# Editing a minibinder against a Mycobacteriales globin

The target is a globin from Mycobacteriales.

Target sequence: MTEEKHMAPRETTSPVVVSLELYAEHVGDPIPIIYQRFYTAHPDAEAEFAGDHHLEQRMMGGVLQMLIDLTEGSFAPSGCTYWLWDHIGWGVTEQMVCDMFEAVVATIREGLGERWTPDMTSSWRDLISRLQPVLHAGFANA

Starting binder: MKPKIKSFEALYRYKQEVDQELIDLLKDDQELLKKAIIAVSRVFDAIRKAPPNFSKPAPSPEDIDRLAARAIEAKRQGRPPDLTIR

Predicted structure:
């Protein structure tokens, strides 16, 4: 009975992770499109952040990995606190962070088109909703 | 031993390493950790936005190191940190 006692945990891939994997497979790199969408919503941020493609890749790559870790449970929402303190130091507002997350979701959804599922809608909404109180508390306590 | 920093992407990576060191050493003092991370992040932003020199030295990657060291020493000594750039 040793294998039953050592049975690996069953892994259920979050629809958030599935959506990102499908985007990478069928569309490509979402990061330039995410920033383009964000800068349309926040032209002032474009003046501060645009033009350094390598920095954009590093920063958003980190955000996407953080979102993956959050939905997989290997990173607690409270761990976003340190990331938020970085952004406070840069003068980023709570609204800008919220709009960046919306730009991420919108980019992936539009790129997937017919591959986007109701489960992806629910899972992304749940993830963002879990982050909202952490974001608000982080900016309020600054 | 600091790496040679030739781009803002490399500076951001270095700052992330500094942030992780601060977290590892200061995690049981969240108020100090908050002040330290914000201060280091402000220096990173100031370096990225730095205008030409006028009458005072521009912030530099060495200022990130100095602020991190001050926060760590303040923790060890149990005293308020000096997280200002001079």
């Amino acid at each position: 009975m040793t294998e039953e006692k050592h049975m690996a945990p069953r892994e259920t891939t979050s629809p958030v992770v599935v959506s990102l994997e499908l985007y990478a497979e069928h569309v490509g790199d979402p990061i330039p499109i995410i920033y383009q969408r964000f800068y349309t919503a926040h032209p002032d941020a474009e003046a501060e952040f645009a033009g350094d493609h390598h920095l954009e890749q590093r920063m958003m790559g980190g955000v996407l990995q953080m979102l993956i870790d959050l939905t997989e449970g290997s990173f607690a929402p409270s761990g976003c606190t340190y990331w938020l303190w970085d952004h406070i130091g840069w003068g980023v507002t709570e609204q800008m962070v919220c709009d960046m997350f919306e730009a991420v979701v919108a980019t992936i959804r539009e790129g997937l088109g017919e591959r986007w599922t109701p489960d992806m809608t629910s899972s992304w909404r749940d993830l963002i909703s879990r982050l909202q109180p952490v974001l608000h508390a982080g900016f309020a306590n600054a | 031993m600091k790496p040679k920093i030739k781009s803002f992407e490399a500076l951001y990576r270095y700052k992330q390493e500094v942030d992780q060191e601060l977290i590892d050493l200061l995690k049981d003092d969240q108020e100090l950790l908050k002040k330290a991370i914000i201060a280091v992040s402000r220096v990173f932003d100031a370096i990225r936005k730095a205008p030409p020199n006028f009458s005072k030295p521009a912030p530099s990657p060495e200022d990130i190191d100095r602020l991190a060291a001050r926060a760590i020493e303040a923790k060890r000594q149990g005293r308020p940190p000096d997280l200002t750039i001079r």

All structures and binding changes here come from a prediction model, with nothing measured in the lab.

## Variant 1: F8Q+R13W+I37Y+I38T

On the binder's first helix, F8 grazes target D52 and L55, and R13 lies against target R58. On its second helix, I37 packs against target Y82, W85 and D86, and I38 against W85.

This variant is far less likely to bind than the starting design, by the model. It has no reliable pose, and no single edit can be blamed.

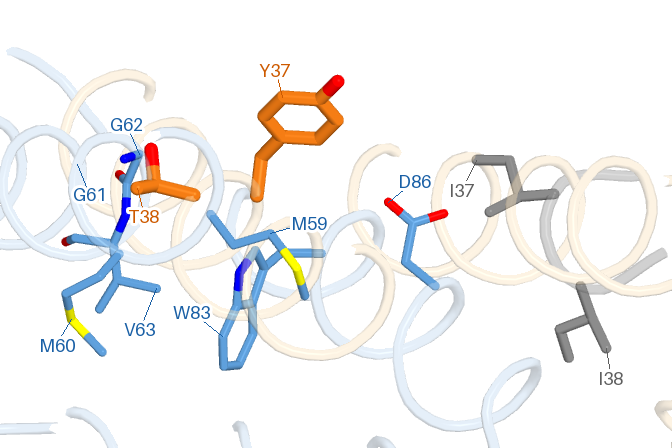
I37Y+I38T laid onto the earlier pose near target W83 and D86, with old side chains gray, new ones orange and target residues blue. Here and below, any dashes link polar atoms that lie close in one sampled model; the description keeps to bonds found in a majority of the models.

## Variant 2: I37V

This edit takes one carbon off the binder side chain touching target Y82, W85 and D86.

Predicted affinity is lower. Valine keeps only the W85 contact, so it is probably too short to span this patch.

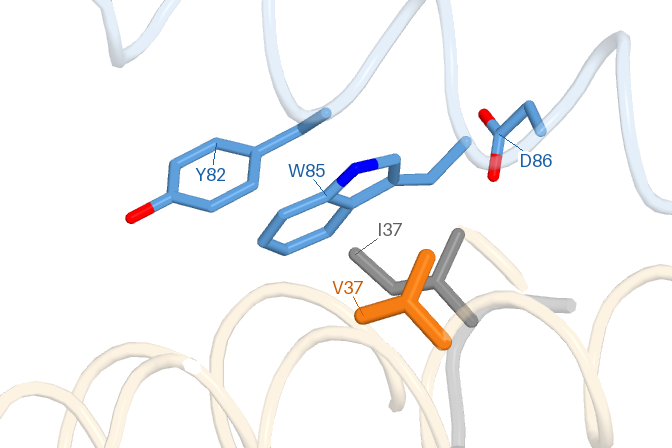
I37V beside target Y82, W85 and D86.

## Variant 3: F8K

The binder's F8 ring makes only glancing contact with target D52 and L55.

Computed binding goes up sharply, and F8K is carried forward. Lysine packs against target L55 and hydrogen-bonds to the backbone of target E48, while binder L11, K15 and R48 gain contact with target W90. A flexible chain with a positive tip likely suits this partly greasy, partly acidic spot better than a ring.

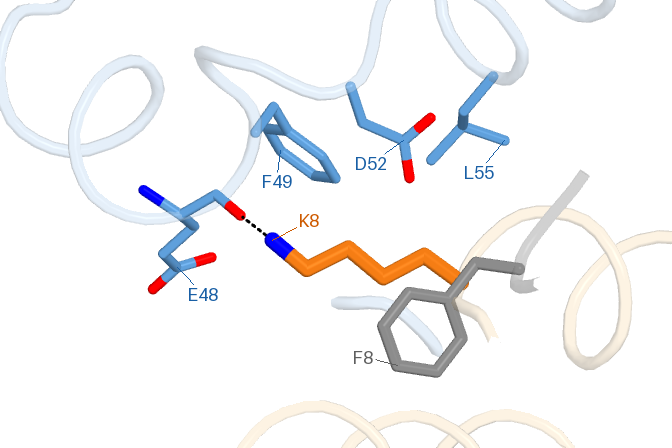
F8K among target E48, F49, D52 and L55.

## Variant 4: E9D+R13I+L33D+I38V

Binder E9 touches target H54 and forms a salt bridge with target R58, which binder R13 also contacts. Binder L33 rests on target Y82 and W85, and I38 on W85 and I88.

The variant is far inferior by the score to the best design so far, and no dependable pose emerges. Putting a charge against the target's aromatic rings may be costly, but that edit is not isolated.

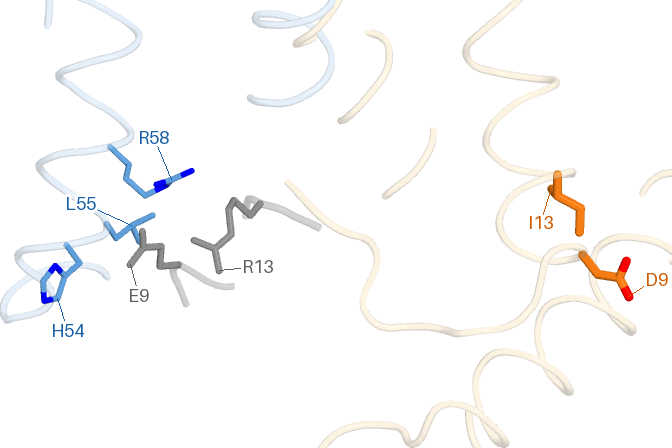
E9D+R13I laid onto the earlier pose by target H54, L55 and R58.

## Variant 5: K8V+Y12F+K34R+K49R

Binder K8 bonds to the target E48 backbone, and Y12 packs against target L55, M59 and W90. Binder K34 lies on target W85, while K49 brushes E48.

Computed binding goes down. The new arginines add a hydrogen bond to the target N141 backbone and a salt bridge to E48. However, V8 cannot make lysine's hydrogen bond, F12 leaves M59 and W90, and binder E9 loses its salt bridge. The first helix's losses plausibly outweigh the gains.

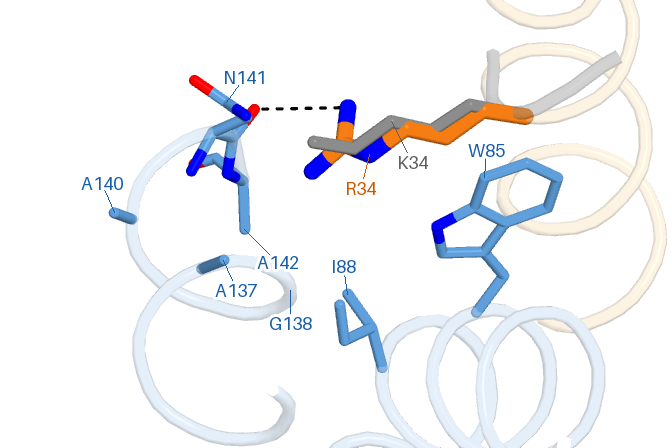
K34R near target W85, I88 and N141.

## Variant 6: R13I

Binder R13 packs against target R58, placing two positive charges close together.

With isoleucine there, predicted affinity is much lower and the model finds no convincing pose. Removing an apparent repulsion does not help, and the contacts don't explain why. This edit alone could account for variant 4.

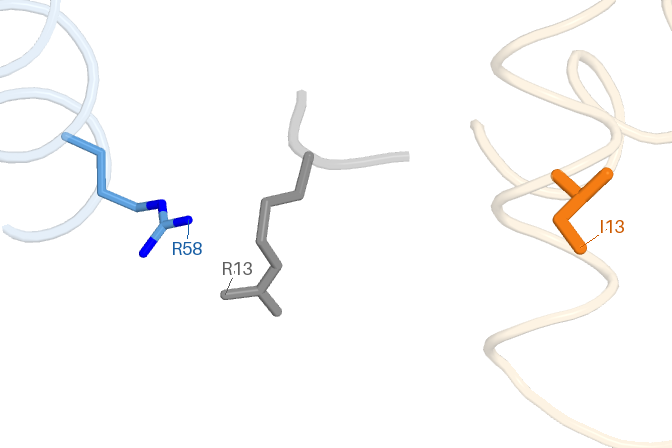
R13I laid onto the earlier pose next to target R58.

## Variant 7: K34I+R42N+D45I+K49R

Along the binder's second helix, K34 touches target W85, R42 touches G89, D45 touches W90, and K49 just reaches E48.

By the model, this combination is much less likely to bind. Without a trustworthy pose, the four effects cannot be separated.

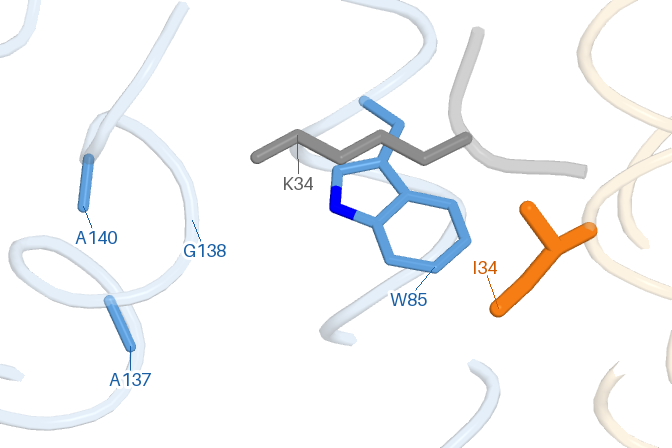
K34I laid onto the earlier pose near target W85, A137, G138 and A140.

## Variant 8: Q30E

Binder Q30, on the second helix, hydrogen-bonds to target Y82 and packs against W85.

Computed binding drops steeply. Glutamate keeps the W85 contact but loses the Y82 bond, and the distant bond from binder K8 to target E48 goes too. The two side chains are nearly the same shape, so the site appears to prefer a neutral amide to a negative charge.

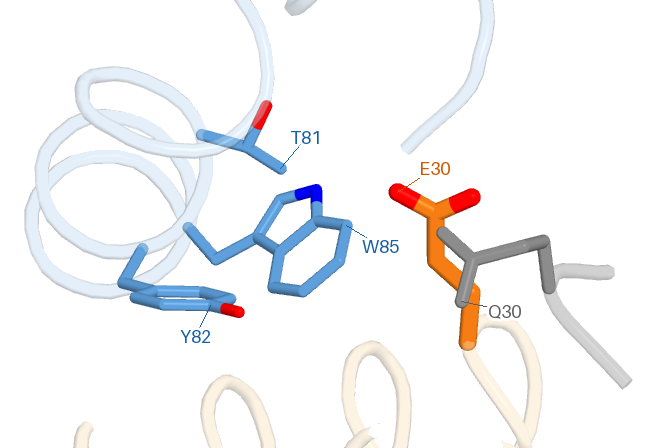
Q30E beside target T81, Y82 and W85.

## Variant 9: E21R+D45K+K49M+K56A

Binder D45 lies against target W90, and K49 skims target E48. Binder E21, in the first helix, and K56, in a loop, have no consistent target contact.

Predicted affinity is higher, so this becomes the best design so far and all four edits stay. K45 keeps the W90 packing and adds a hydrogen bond to its backbone, while M49 settles against E48. Binder Y12 now touches and hydrogen-bonds to target H87. R21 and A56 still have no steady contact, so the edits at 45 and 49 are likelier contributors, though neither is tested alone.

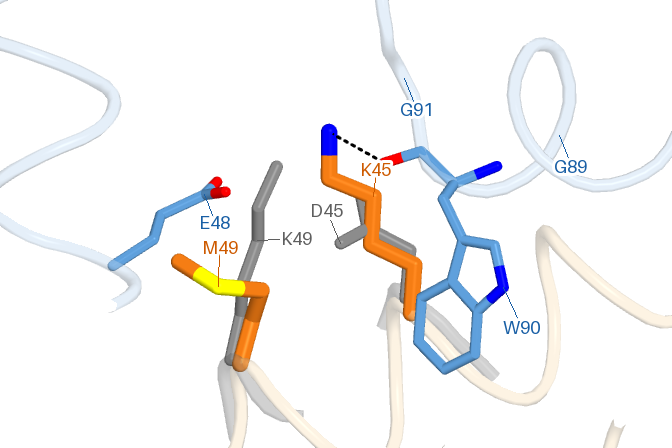
D45K+K49M near target E48, G89, W90 and G91.

## Variant 10: E9D+R13H+K15L+K34L

Binder E9 and K15 form salt bridges with target R58 and D86, respectively, and R13 lies against R58. Binder K34 touches target W85 and bonds to the N141 backbone.

By the score, the result is greatly inferior, with no credible pose. Leucine can replace neither lysine's polar bond, and the loss of R13 is also suspect.

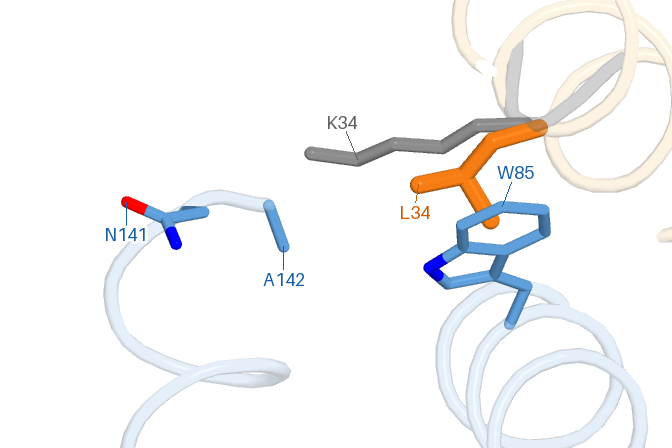
K34L laid onto the earlier pose by target W85, N141 and A142.

## Variant 11: K8I+Y12M+K34I+K45F

All four original binder residues hydrogen-bond to the target: K8 to the E48 backbone, Y12 to H87, K34 to the N141 backbone and K45 to the W90 backbone.

Predicted affinity is far lower, and the model cannot place the binder with confidence. None of the replacements can donate a side-chain hydrogen bond, a plausible shared cause.

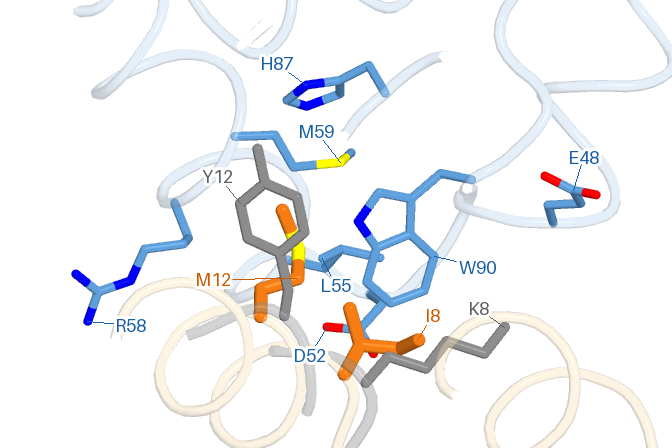
Y12M+K8I laid onto the earlier pose near target E48, L55, M59, H87 and W90.

## Variant 12: K8P+I37Y+R42K+M49K

Binder K8 contacts target E48, D52 and L55, and I37 covers Y82, W85 and D86. Binder R42 meets target G89, and M49 meets E48.

This variant is less likely to bind, by the model. Y37 and K42 retain their predecessors' contacts, but K49 only grazes the target and P8 has no steady contact. Binder E9 also comes away from target H54, L55 and R58. Proline may unsettle the first helix, a cost that binder K34's new bonds to the target G138 and A140 backbone apparently don't repay.

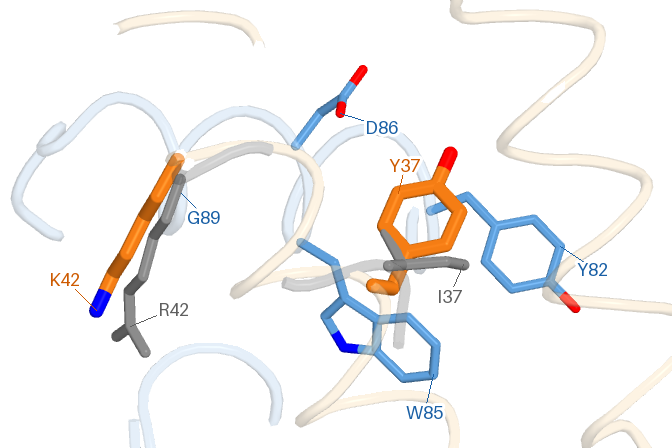
I37Y+R42K beside target Y82, W85, D86 and G89.

## Variant 13: R42L

Binder R42 packs against just one target residue, G89.

Computed binding falls a long way. Leucine still touches G89, so the contacts leave the drop unexplained. Arginine's charge or its effect on the binder's own fold might matter.

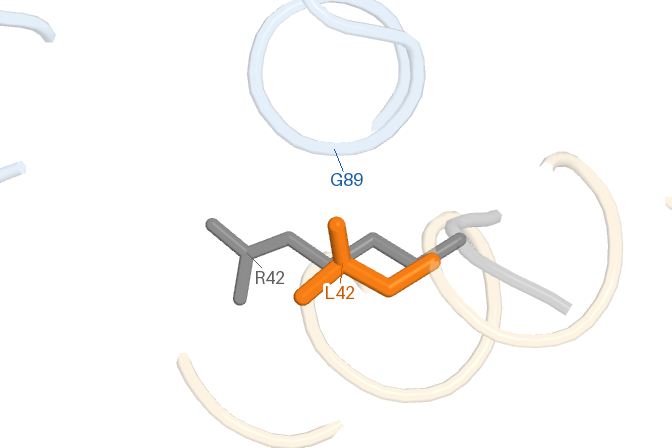
R42L next to target G89.

## Variant 14: E9R+Y12F+K34N+K45R

Binder E9 pairs with target R58, while Y12 spans L55, R58, M59, H87 and W90. Binder K34 and K45 bond to the backbone of target N141 and W90, respectively.

The variant proves far inferior by the score. R9 touches only target H54, F12 keeps only L55, and N34 loses the backbone bond. R45 keeps its bond and adds a salt bridge to target E48. Reversing the charge facing R58 and removing the tyrosine hydroxyl probably loosen the first helix.

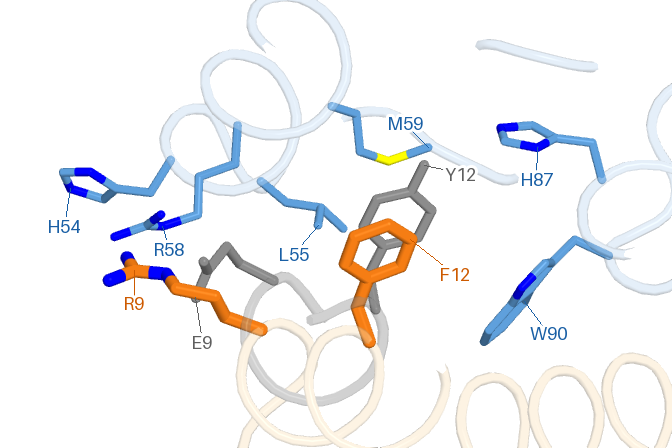
Y12F+E9R among target H54, L55, R58, M59, H87 and W90.

## Variant 15: E9M+I23A+R42Y+R48I

Binder E9 makes the salt bridge to target R58, I23 touches Y82, and R42 touches G89. Binder R48 pairs with target E48 and packs against F49 and W90.

Predicted affinity is much lower. M9 still meets R58, A23 keeps Y82, and I48 contacts target L55 and W90, but Y42 hardly reaches G89. Binder K8 trades its backbone bond for a salt bridge to target D52. Losing the salt bridges at 9 and 48 may contribute, as may replacing R42.

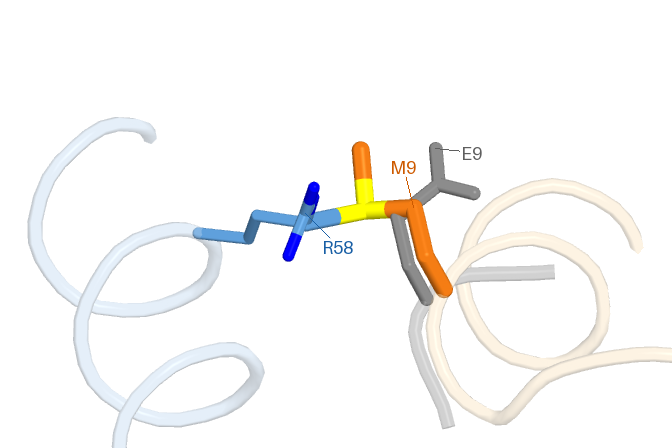
E9M by target R58, with the old binder laid onto the new pose.

## Variant 16: E9R+Y12T+D19E+K34L

Binder E9 pairs with target R58, Y12 reaches from L55 to H87 and W90, and K34 bonds to the N141 backbone. Binder D19 sits near the like-charged target D86.

The model rates binding as far less likely and gives no firm pose. Charge reversal at 9 and a much smaller side chain at 12 are plausible causes, though unproven.

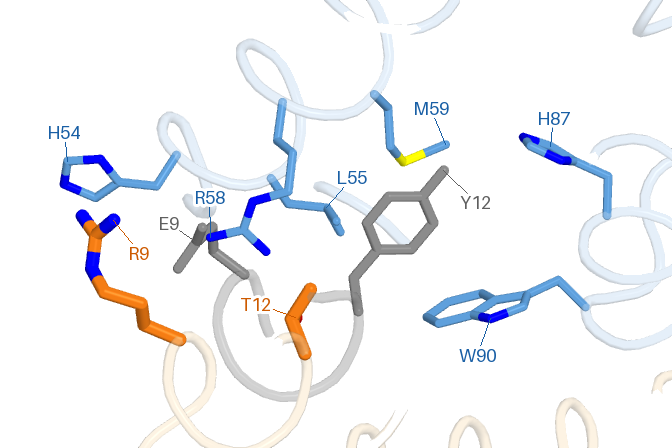
Y12T+E9R laid onto the earlier pose near target L55, R58, M59, H87 and W90.

## What this target wants from a binder

The best design overall is variant 9, carrying F8K+E21R+D45K+K49M+K56A. Its predicted affinity is far higher than the starting design's, and its modelled interface is confident.

Final binder: MKPKIKSKEALYRYKQEVDQRLIDLLKDDQELLKKAIIAVSRVFKAIRMAPPNFSAPAPSPEDIDRLAARAIEAKRQGRPPDLTIR

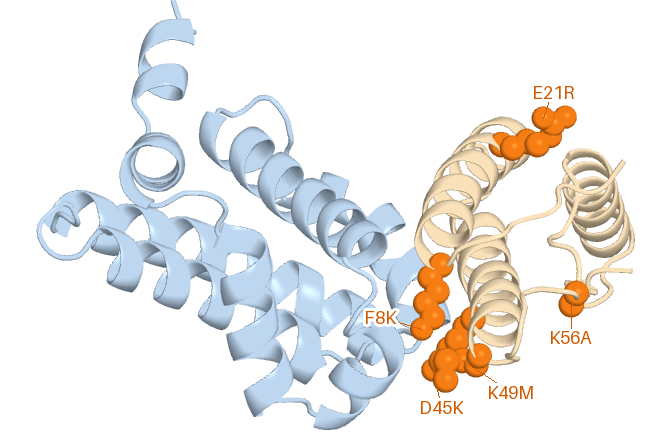
The whole final complex, with the target pale blue, the binder pale orange and side chains changed from the start as orange spheres.

On the binder's first helix, the predictions favor lysine at 8, reaching the target E48 backbone, and arginine at 13, despite nearby target R58. They also favor an acid at 9 to pair with R58, and tyrosine at 12 to pack against target L55, M59 and W90 while bonding to H87. Those two positions are only ever changed alongside others, so that evidence is weaker.

On the second helix, the predictions favor neutral glutamine at 30 for target Y82, isoleucine at 37 across Y82, W85 and D86, and arginine at 42 beside G89. The best design also has lysines at 34 and 45 bonding to target backbone, R48 pairing with target E48, and M49 packing against it, though none is tested singly.

The model argues against shortening binder residue 37, putting an acid at 30, or swapping long charged side chains for hydrophobic ones at 13 and 42. Its preferred binder covers the target's aromatic rings while keeping the polar bonds around them.